User: A tyrosine on a strand, flanked by greasy side chains, marks this site on the STAS/SEC14 domain-containing protein from Chryseolinea soli. The binder is a nanobody, numbered sequentially along its chain.

Target: MQLFFETDYIIISYDKANQVLVGKWKIAPTSAEFREGMNSLIAAMEHFKTGKILTDTTYLGTIHPNDQRWSATEWKQRATKVGYSKIAIIIPADVFTQMAVEDTINQLESPLLFAYFNNTEDAIDWIK

Starting binder: EVQLVESGGGLVQAGGSLRLSCVASGIKLGLFLVAWYRQPPGNERDWVATIQFGRLEYADSVKGRFTVSRDNAKNTLYLQMNSLEPEDTATYYCWDWFLAIWGQGTLVTVSS

Co-folded model of the target and the binder:
């Protein structure tokens, strides 16, 4: 694992063997911290030439509505331009156990693939 | 084709209740983050509620009156609206975070 960016609220590293960015939200960020962390993910994707992200959102907390829209539109457009294509999302275990198994992996006709997990091992196995 | 389709809007008297539905096709709804918004006549869209990883958040103006729920088997998100007030009059939209798409909206009119 090669460290790229770390603050009190996020750590971003690169898994060279699997060519995957690994982001972990360490605490619930403010709006400014959320946007800084998300923008650093774009910088990391551009730097390492990978479009695959594993993100641990266990401690992310609730995203402000304005940041929900920004991340879904402006951020995603920019991320896609640098190759963003696949995301594995680690979520709180209590949330994961409430989901049906078929709901954890997106089977849509979409250029972006995503799936939910409750552990890093399964997330790595899926995204690699 | 991926779509969100809202329904269940209508005319209701103040103090009444309505249940809105948002049915998704081409995508499994309720996976990451889905939100309800509303657009009062002549105004911008305002955030109403979000379900994020099963956690519910509500705008202050609707807390205690509105409830979000979902039925995964029907690929449907619901907004239960109770104790409706005239200021709740708006077109209500479902919004999916992952695809950044909106439904076409369903009109709710609350008469005094």
């Amino acid at each position: 694992m090669q460290l790229f960016f770390e603050t009190d609220y996020i750590i971003i590293s690169y898994d060279k063997a699997n060519q995957v960015l690994v982001g972990k939200w360490k605490i619930a960020p403010t709006s400014a911290e959320f946007r800084e962390g998300m923008n650093s993910l774009i910088a990391a994707m551009e730097h390492f030439k990978t479009g695959k992200i594993l993100t641990d959102t266990t401690y992310l907390g609730t995203i402000h509505p304005n940041d929900q829209r920004w991340s879904a539109t402006e951020w995603k457009q920019r991320a896609t331009k640098v190759g963003y294509s696949k995301i594995a999302i680690i979520i709180p275990a209590d949330v994961f156990t409430q989901m049906a198994v078929e709901d954890t992996i997106n089977q849509l006709e979409s250029p972006l693939l995503f799936a939910y997990f409750n552990n890093t091992e399964d997330a790595i196995d899926w995204i690699k | 084709e991926v779509q969100l389709v809202e329904s269940g809007g209508g005319l209701v008297q103040a103090g009444g209740s309505l249940r809105l539905s948002c049915v998704a096709s081409g995508i499994k709804l309720g996976l990451f983050l889905v939100a309800w918004y509303r657009q009062p006549p002549g105004n911008e869209r305002d955030w109403v509620a979000t379900i994020q990883f099963g956690r519910l958040e509500y705008a202050d103006s609707v807390k205690g009156r509105f409830t979000v729920s979902r039925d995964n088997a029907k690929n449907t998100l619901y907004l239960q609206m109770n104790s409706l007030e005239p200021e709740d009059t708006a077109t209500y939209y479902c919004w999916d975070w992952f695809l950044a798409i909106w439904g076409q909206g369903t009109l709710v009119t609350v008469s005094s």

How should I read the outcomes?

Model: Every structure and binding outcome here is computed, with no measurement behind it. Each step is compared with the incumbent, the best design so far.

User: Binder A35 in CDR1 only grazes target Q68. What is the predicted effect of A35P on binding?

Model: Negative, strongly. No reliable pose emerges. Proline lacks a backbone NH and may disturb the nanobody's own strand.

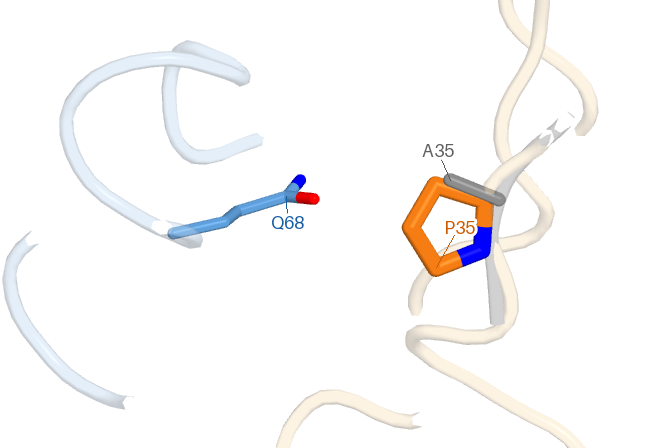
A35P near target Q68, with the old side chain gray, the new one orange and target residues blue. Throughout, dashed lines are the polar contacts of just the one model drawn; the text counts only contacts that most of the models share.

User: Binder K28 forms a salt bridge with target D103, G54 has no steady partner, and F98 lies against target L112 and F114. Is binding better or worse after K28R, G54K and F98T?

Model: Far worse, the prediction says. The pose moves, and binder K54 pairs with target D94, but R28 loses the salt bridge and T98 retains only target F114. Either loss could contribute.

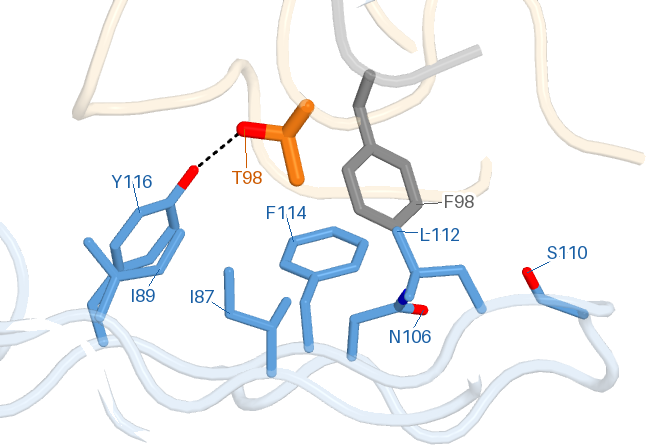
F98T beside target L112 and F114.

User: Binder L33 rests on target Q68, and F53 on target T57, I91, V95 and Y116. Assume L33E and F53I are introduced, along with G54D. Is binding predicted to drop?

Model: Yes, sharply, with no dependable pose. Burying a carboxylate at 33 could be costly, though no substitution is isolated.

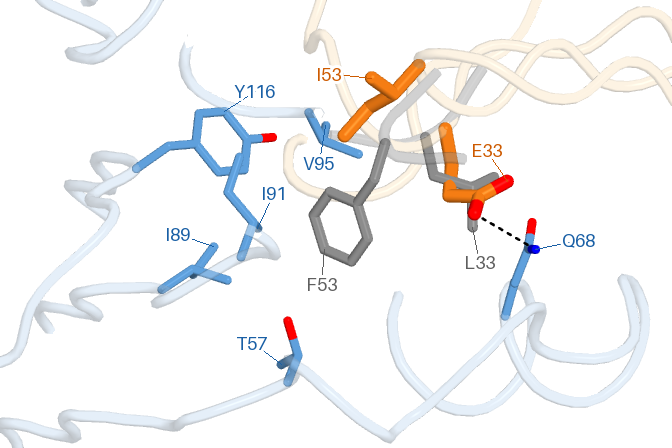
F53I and L33E with target Q68, I91 and Y116.

User: Binder T50 and E57 hydrogen-bond to target Q68 and T62 respectively, and F53 lies by target I91. Which direction does binding move with T50I, F53Y and E57Y?

Model: Steeply downward in the prediction, which finds no convincing pose. Isoleucine cannot supply threonine's hydrogen bond, one possible cause among several.

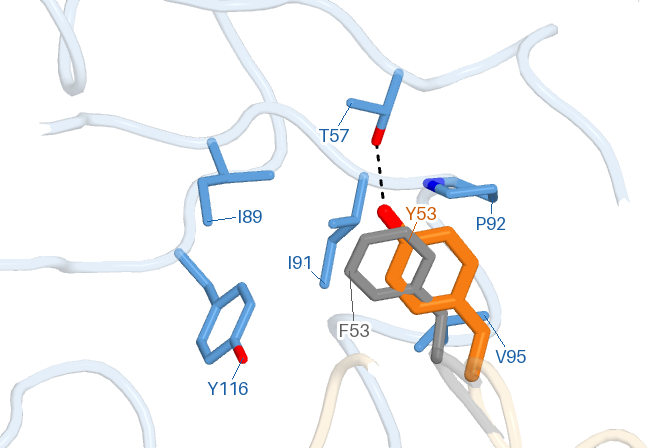
F53Y among target T57, I91, V95 and Y116.

User: Binder F98 in CDR3 touches target L112 and F114, and its backbone bonds to target K76. Would F98S alone be preferred over the incumbent?

Model: No, the incumbent is predicted to bind better. Serine keeps the backbone bond and target F114 but loses L112. It is probably too small and polar for this greasy patch.

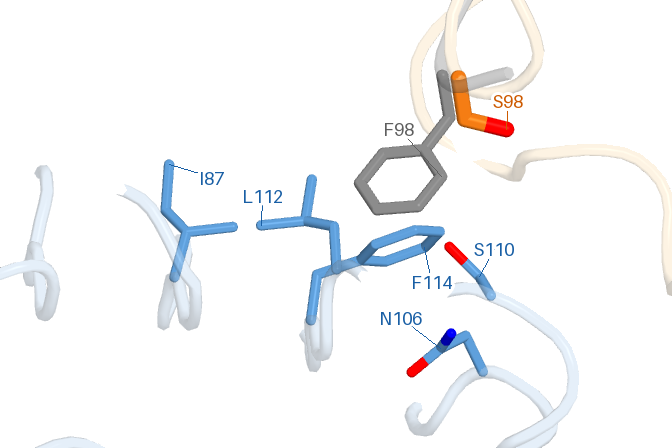
F98S facing target L112 and F114.

User: Binder W97 lies against target Q68 and A72, hydrogen-bonding to S71 and the Q68 backbone. What is the predicted effect of W97F?

Model: Strongly negative. The binder repositions, and the phenylalanine meets target F34 and S71 without those hydrogen bonds. Tryptophan's broad ring and NH group probably help register CDR3 on this helix.

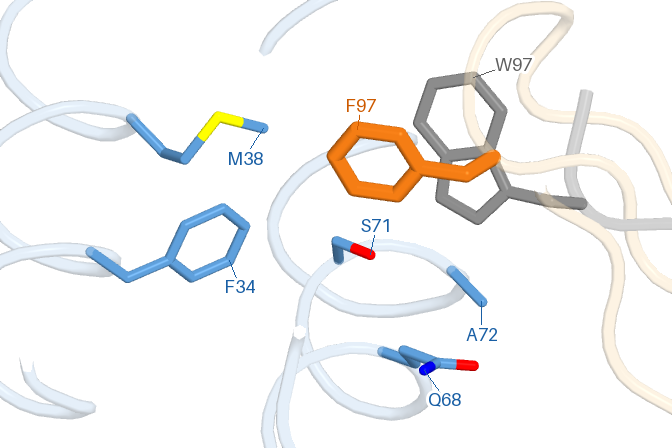
W97F near target F34, Q68, S71 and A72.

User: Binder G26 brushes target L108, F53 covers target T57, I91, V95 and Y116, and F98 meets target L112 and F114. Better or worse after G26S, F53N and F98L?

Model: Better, by prediction, so all three enter the incumbent. In a shifted pose, binder N53 hydrogen-bonds to the side chain and backbone of target T57 and rests on I91 and P92. Binder L98 keeps target K76 and F114, while S26 has no steady partner. Binder F32 also gains target T57, perhaps because position 53 is smaller, but the credit belongs to the set.

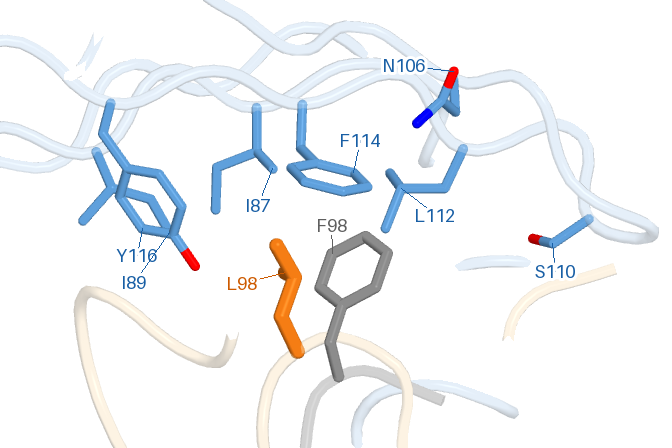
F98L beside target I89, L112 and F114.

User: Binder L29 has no lasting target contact. Assume L29I is introduced. Is binding predicted to drop?

Model: No, it is predicted to stay about level, and the incumbent stands. Isoleucine also makes no steady contact, which probably explains the tolerance.

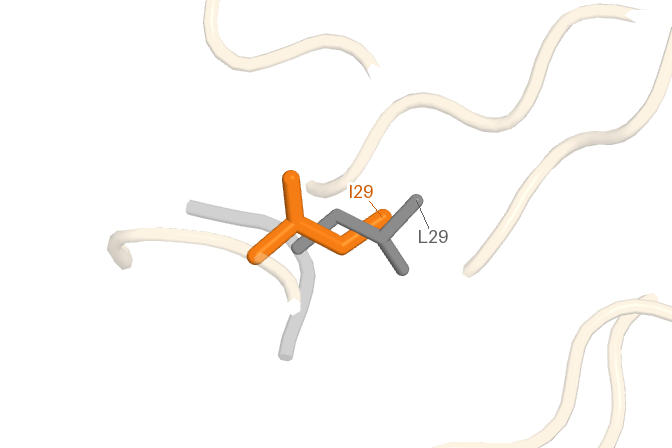
L29I, with no target residue close enough to draw.

User: Binder L31 touches target Y116, F32 touches target T57, L60 and Y116, and G54 skims target V95. Which way does binding move with L31M, F32Y and G54R?

Model: Downward, as modelled. Binder R54 rests on target V95, but M31 hardly reaches Y116, and Y32 trades T57 and L60 for I91. Looser CDR1 packing is a plausible cause.

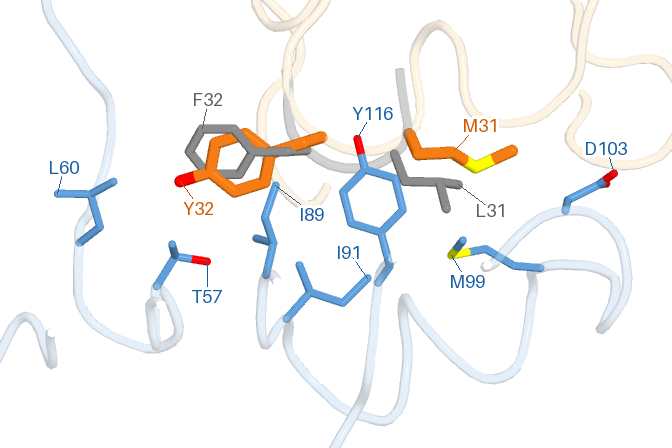
F32Y and L31M around target T57, L60, I91 and Y116.

User: Binder N53 hydrogen-bonds to target T57 and meets I91 and P92. Would N53S be preferred?

Model: No, predicted binding is about equal, so asparagine stays. Serine only grazes target I91 and V95. The hydrogen bonds therefore seem dispensable, and small size may matter more.

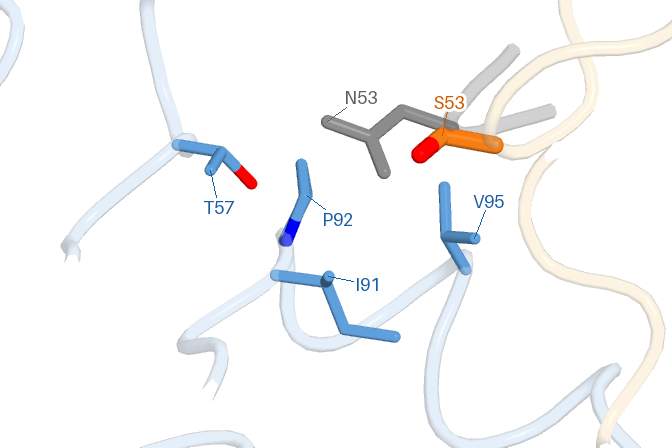
N53S near target T57, I91, P92 and V95.

User: Binder F32 and N53 both contact target T57, and W97 holds target Q68, S71 and A72. What is the predicted effect of F32Y, N53F and W97L?

Model: Very negative. The pose changes, with binder Y32 bonding to target D103 and the A100 backbone, F53 covering target I91, V95 and Y116, and L97 keeping only target Q68. Losing the tryptophan may hurt again, though it is not isolated here.

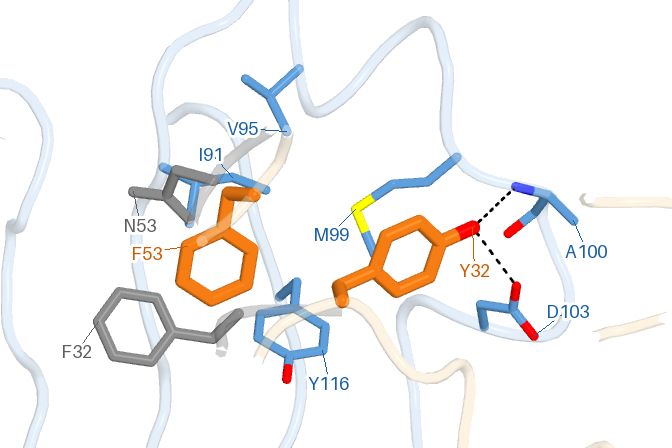
F32Y and N53F near target I91, D103 and Y116, with the old binder laid onto the new pose.

User: Binder K28 skims target M99 and D103, T50 bonds to target Q68, and G54 brushes target V95. Better or worse after K28F, T50L and G54I?

Model: Much worse, apparently, as the prediction yields no credible pose. Removing the hydroxyl at 50 is again a suspect, but the cause is unresolved.

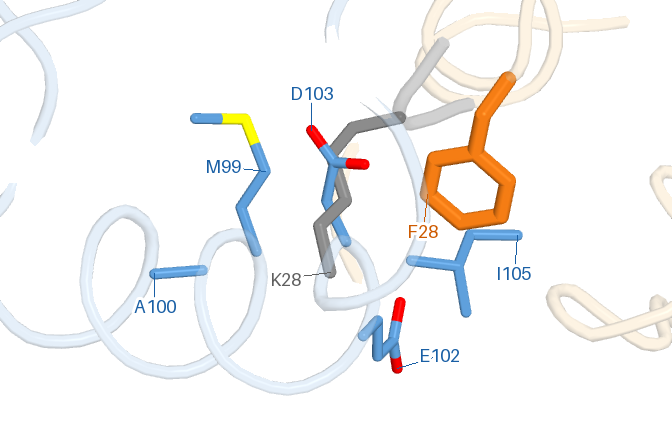
K28F near target M99, D103 and I105.

User: Binder Q52 bonds to the backbone of target G61 and I63, N53 bonds to target T57, and E57 touches target T62. With Q52Y, N53R and E57P, is binding predicted to drop?

Model: Yes, severely, and no pose is trustworthy. Bulkier side chains and a proline may spoil CDR2's fit against this target loop.

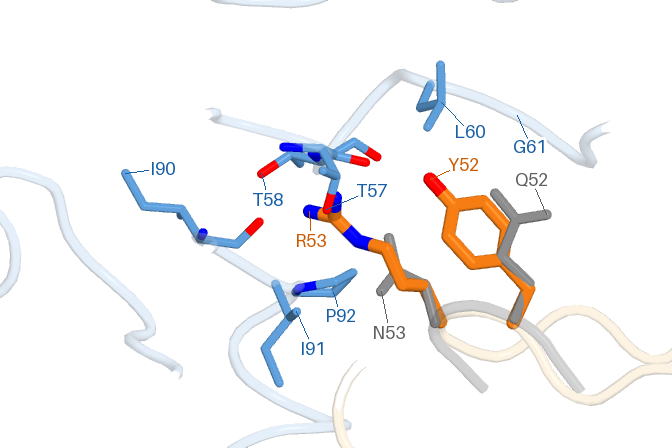
Q52Y and N53R near target T57, G61 and I91, with the variant laid onto the earlier design's pose.

User: Binder F32 meets target T57, L60 and Y116, while Q52 and N53 bond to the target loop running from T57 to I63. Where does binding go with F32T, Q52H and N53Y?

Model: Far downward, by prediction, with no settled pose. Threonine offers less nonpolar surface, and histidine may miss glutamine's backbone partners, but these effects cannot be separated.

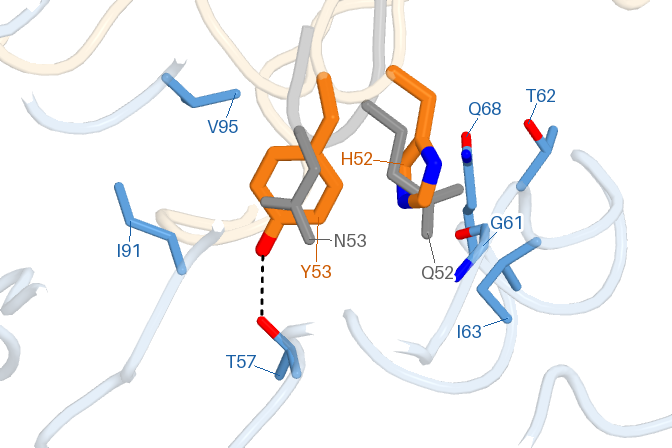
N53Y and Q52H near target T57, G61 and I63.

User: Binder L98 touches target F114, with a backbone bond to target K76. Would L98M be preferred?

Model: Yes, it is predicted to bind better and joins the incumbent. Methionine keeps both contacts and adds target I87, I89 and Y116. Its long, flexible, nonpolar chain probably reaches further across these strands than branched leucine can.

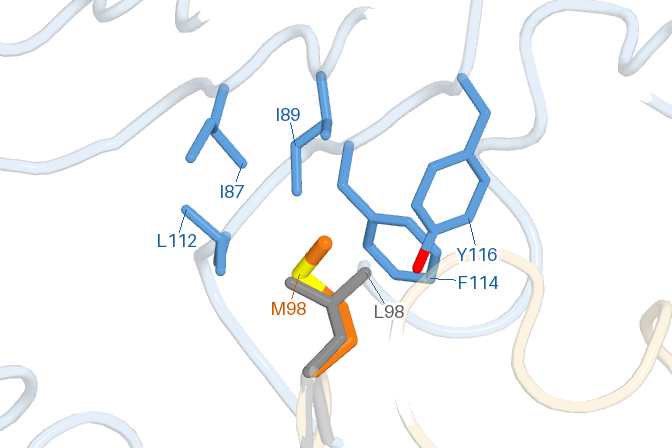
L98M with target I87, I89, F114 and Y116.

User: Binder N53 still bonds to target T57 and touches I91 and P92. What is the predicted effect of N53Y alone?

Model: Negative. Tyrosine covers target I91, V95 and Y116, but binder F32 loses target T57 and L60, and binder L31 loses target Y116. A large ring here seems to compete with CDR1 for space.

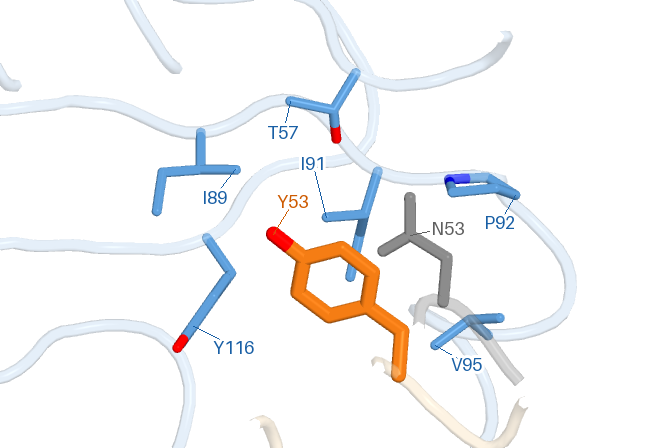
N53Y among target T57, I91, V95 and Y116.

User: Binder I27 rests on target I105 and F114, G54 grazes target V95, and M98 spans target I87, I89, F114 and Y116. Better or worse after I27F, G54L and M98E?

Model: Far worse, in the prediction. The pose slips, and binder F27 has no steady partner, although L54 meets target V95, Q98 and M99. Binder E98 hydrogen-bonds to target Y116 but gives up I87 and I89. A charge probably suits that patch poorly, though it may share the blame.

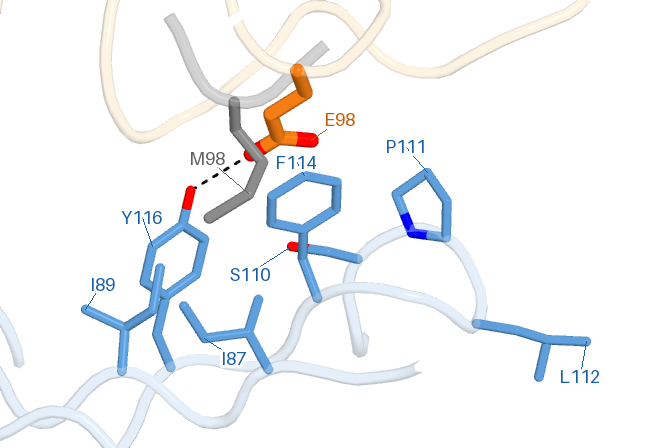
M98E beside target I87, I89, F114 and Y116.

User: Binder L33 lies against target I63 and Q68. Assume L33V is introduced. Is binding predicted to drop?

Model: Yes, greatly. Valine loses target I63 and scarcely reaches Q68. The pose shifts, and binder F32 leaves target T57 and L60. Leucine's extra reach probably helps seat the whole loop.

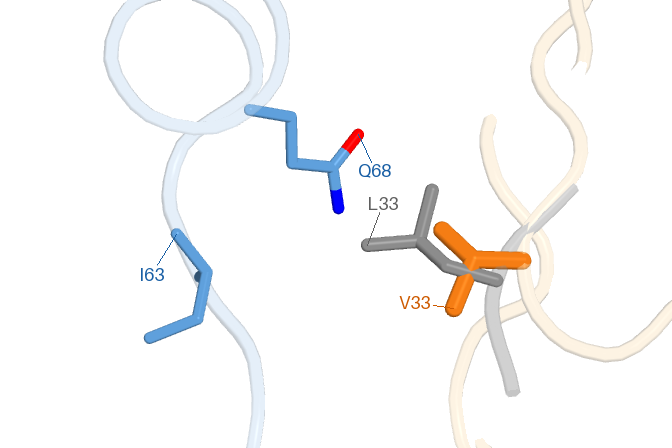
L33V beside target I63 and Q68.

User: Binder E57 rests on target T62. Which direction does binding move with E57D?

Model: Nowhere much; the prediction stays about flat, and glutamate remains. Aspartate keeps the same contact, so the extra length seems unnecessary.

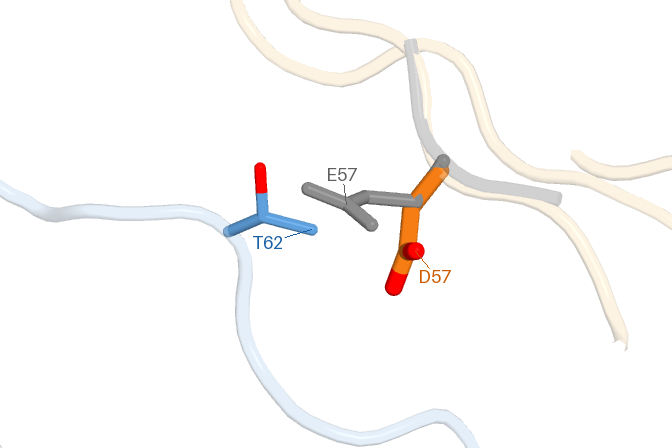
E57D next to target T62.

User: Which design is best overall?

Model: The one carrying G26S, F53N and F98M relative to the start. It is predicted to bind far better than the starting nanobody, with a confidently modelled interface.

Final binder: EVQLVESGGGLVQAGGSLRLSCVASSIKLGLFLVAWYRQPPGNERDWVATIQNGRLEYADSVKGRFTVSRDNAKNTLYLQMNSLEPEDTATYYCWDWMLAIWGQGTLVTVSS

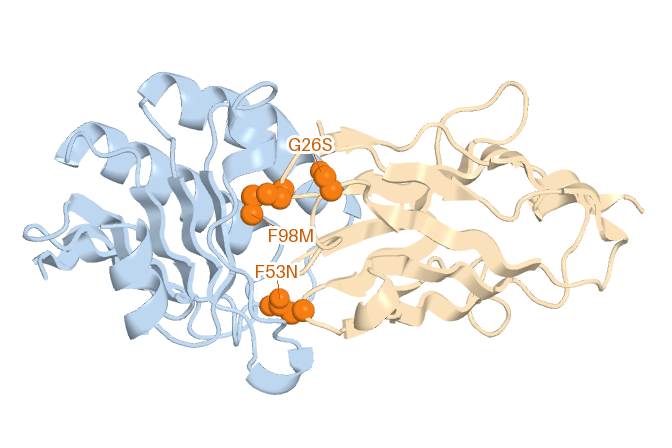
The whole final complex, target pale blue and binder pale orange, with side chains that differ from the start as orange spheres.

User: What does this target want from a binder?

Model: The predictions favor nonpolar cover for the target strands bearing I87, I89, F114 and Y116. Methionine at binder position 98 supplies it, alongside L31 and F32. Along the target's Q68 to A72 helix, they favor tryptophan at binder 97 and leucine at 33. Binder 53 does best small and polar, with asparagine and serine about equal.

Binder T50 and Q52 hydrogen-bond to target Q68 and the G61 to I63 backbone. They look worth keeping, although they are only replaced in combinations. Binder 29 and 57 tolerate the conservative swaps tried.

The predictions disfavor proline at binder 35, a shorter side chain at 33, a smaller ring at 97, tyrosine at 53, and serine at 98, where other polar or charged residues also look unpromising.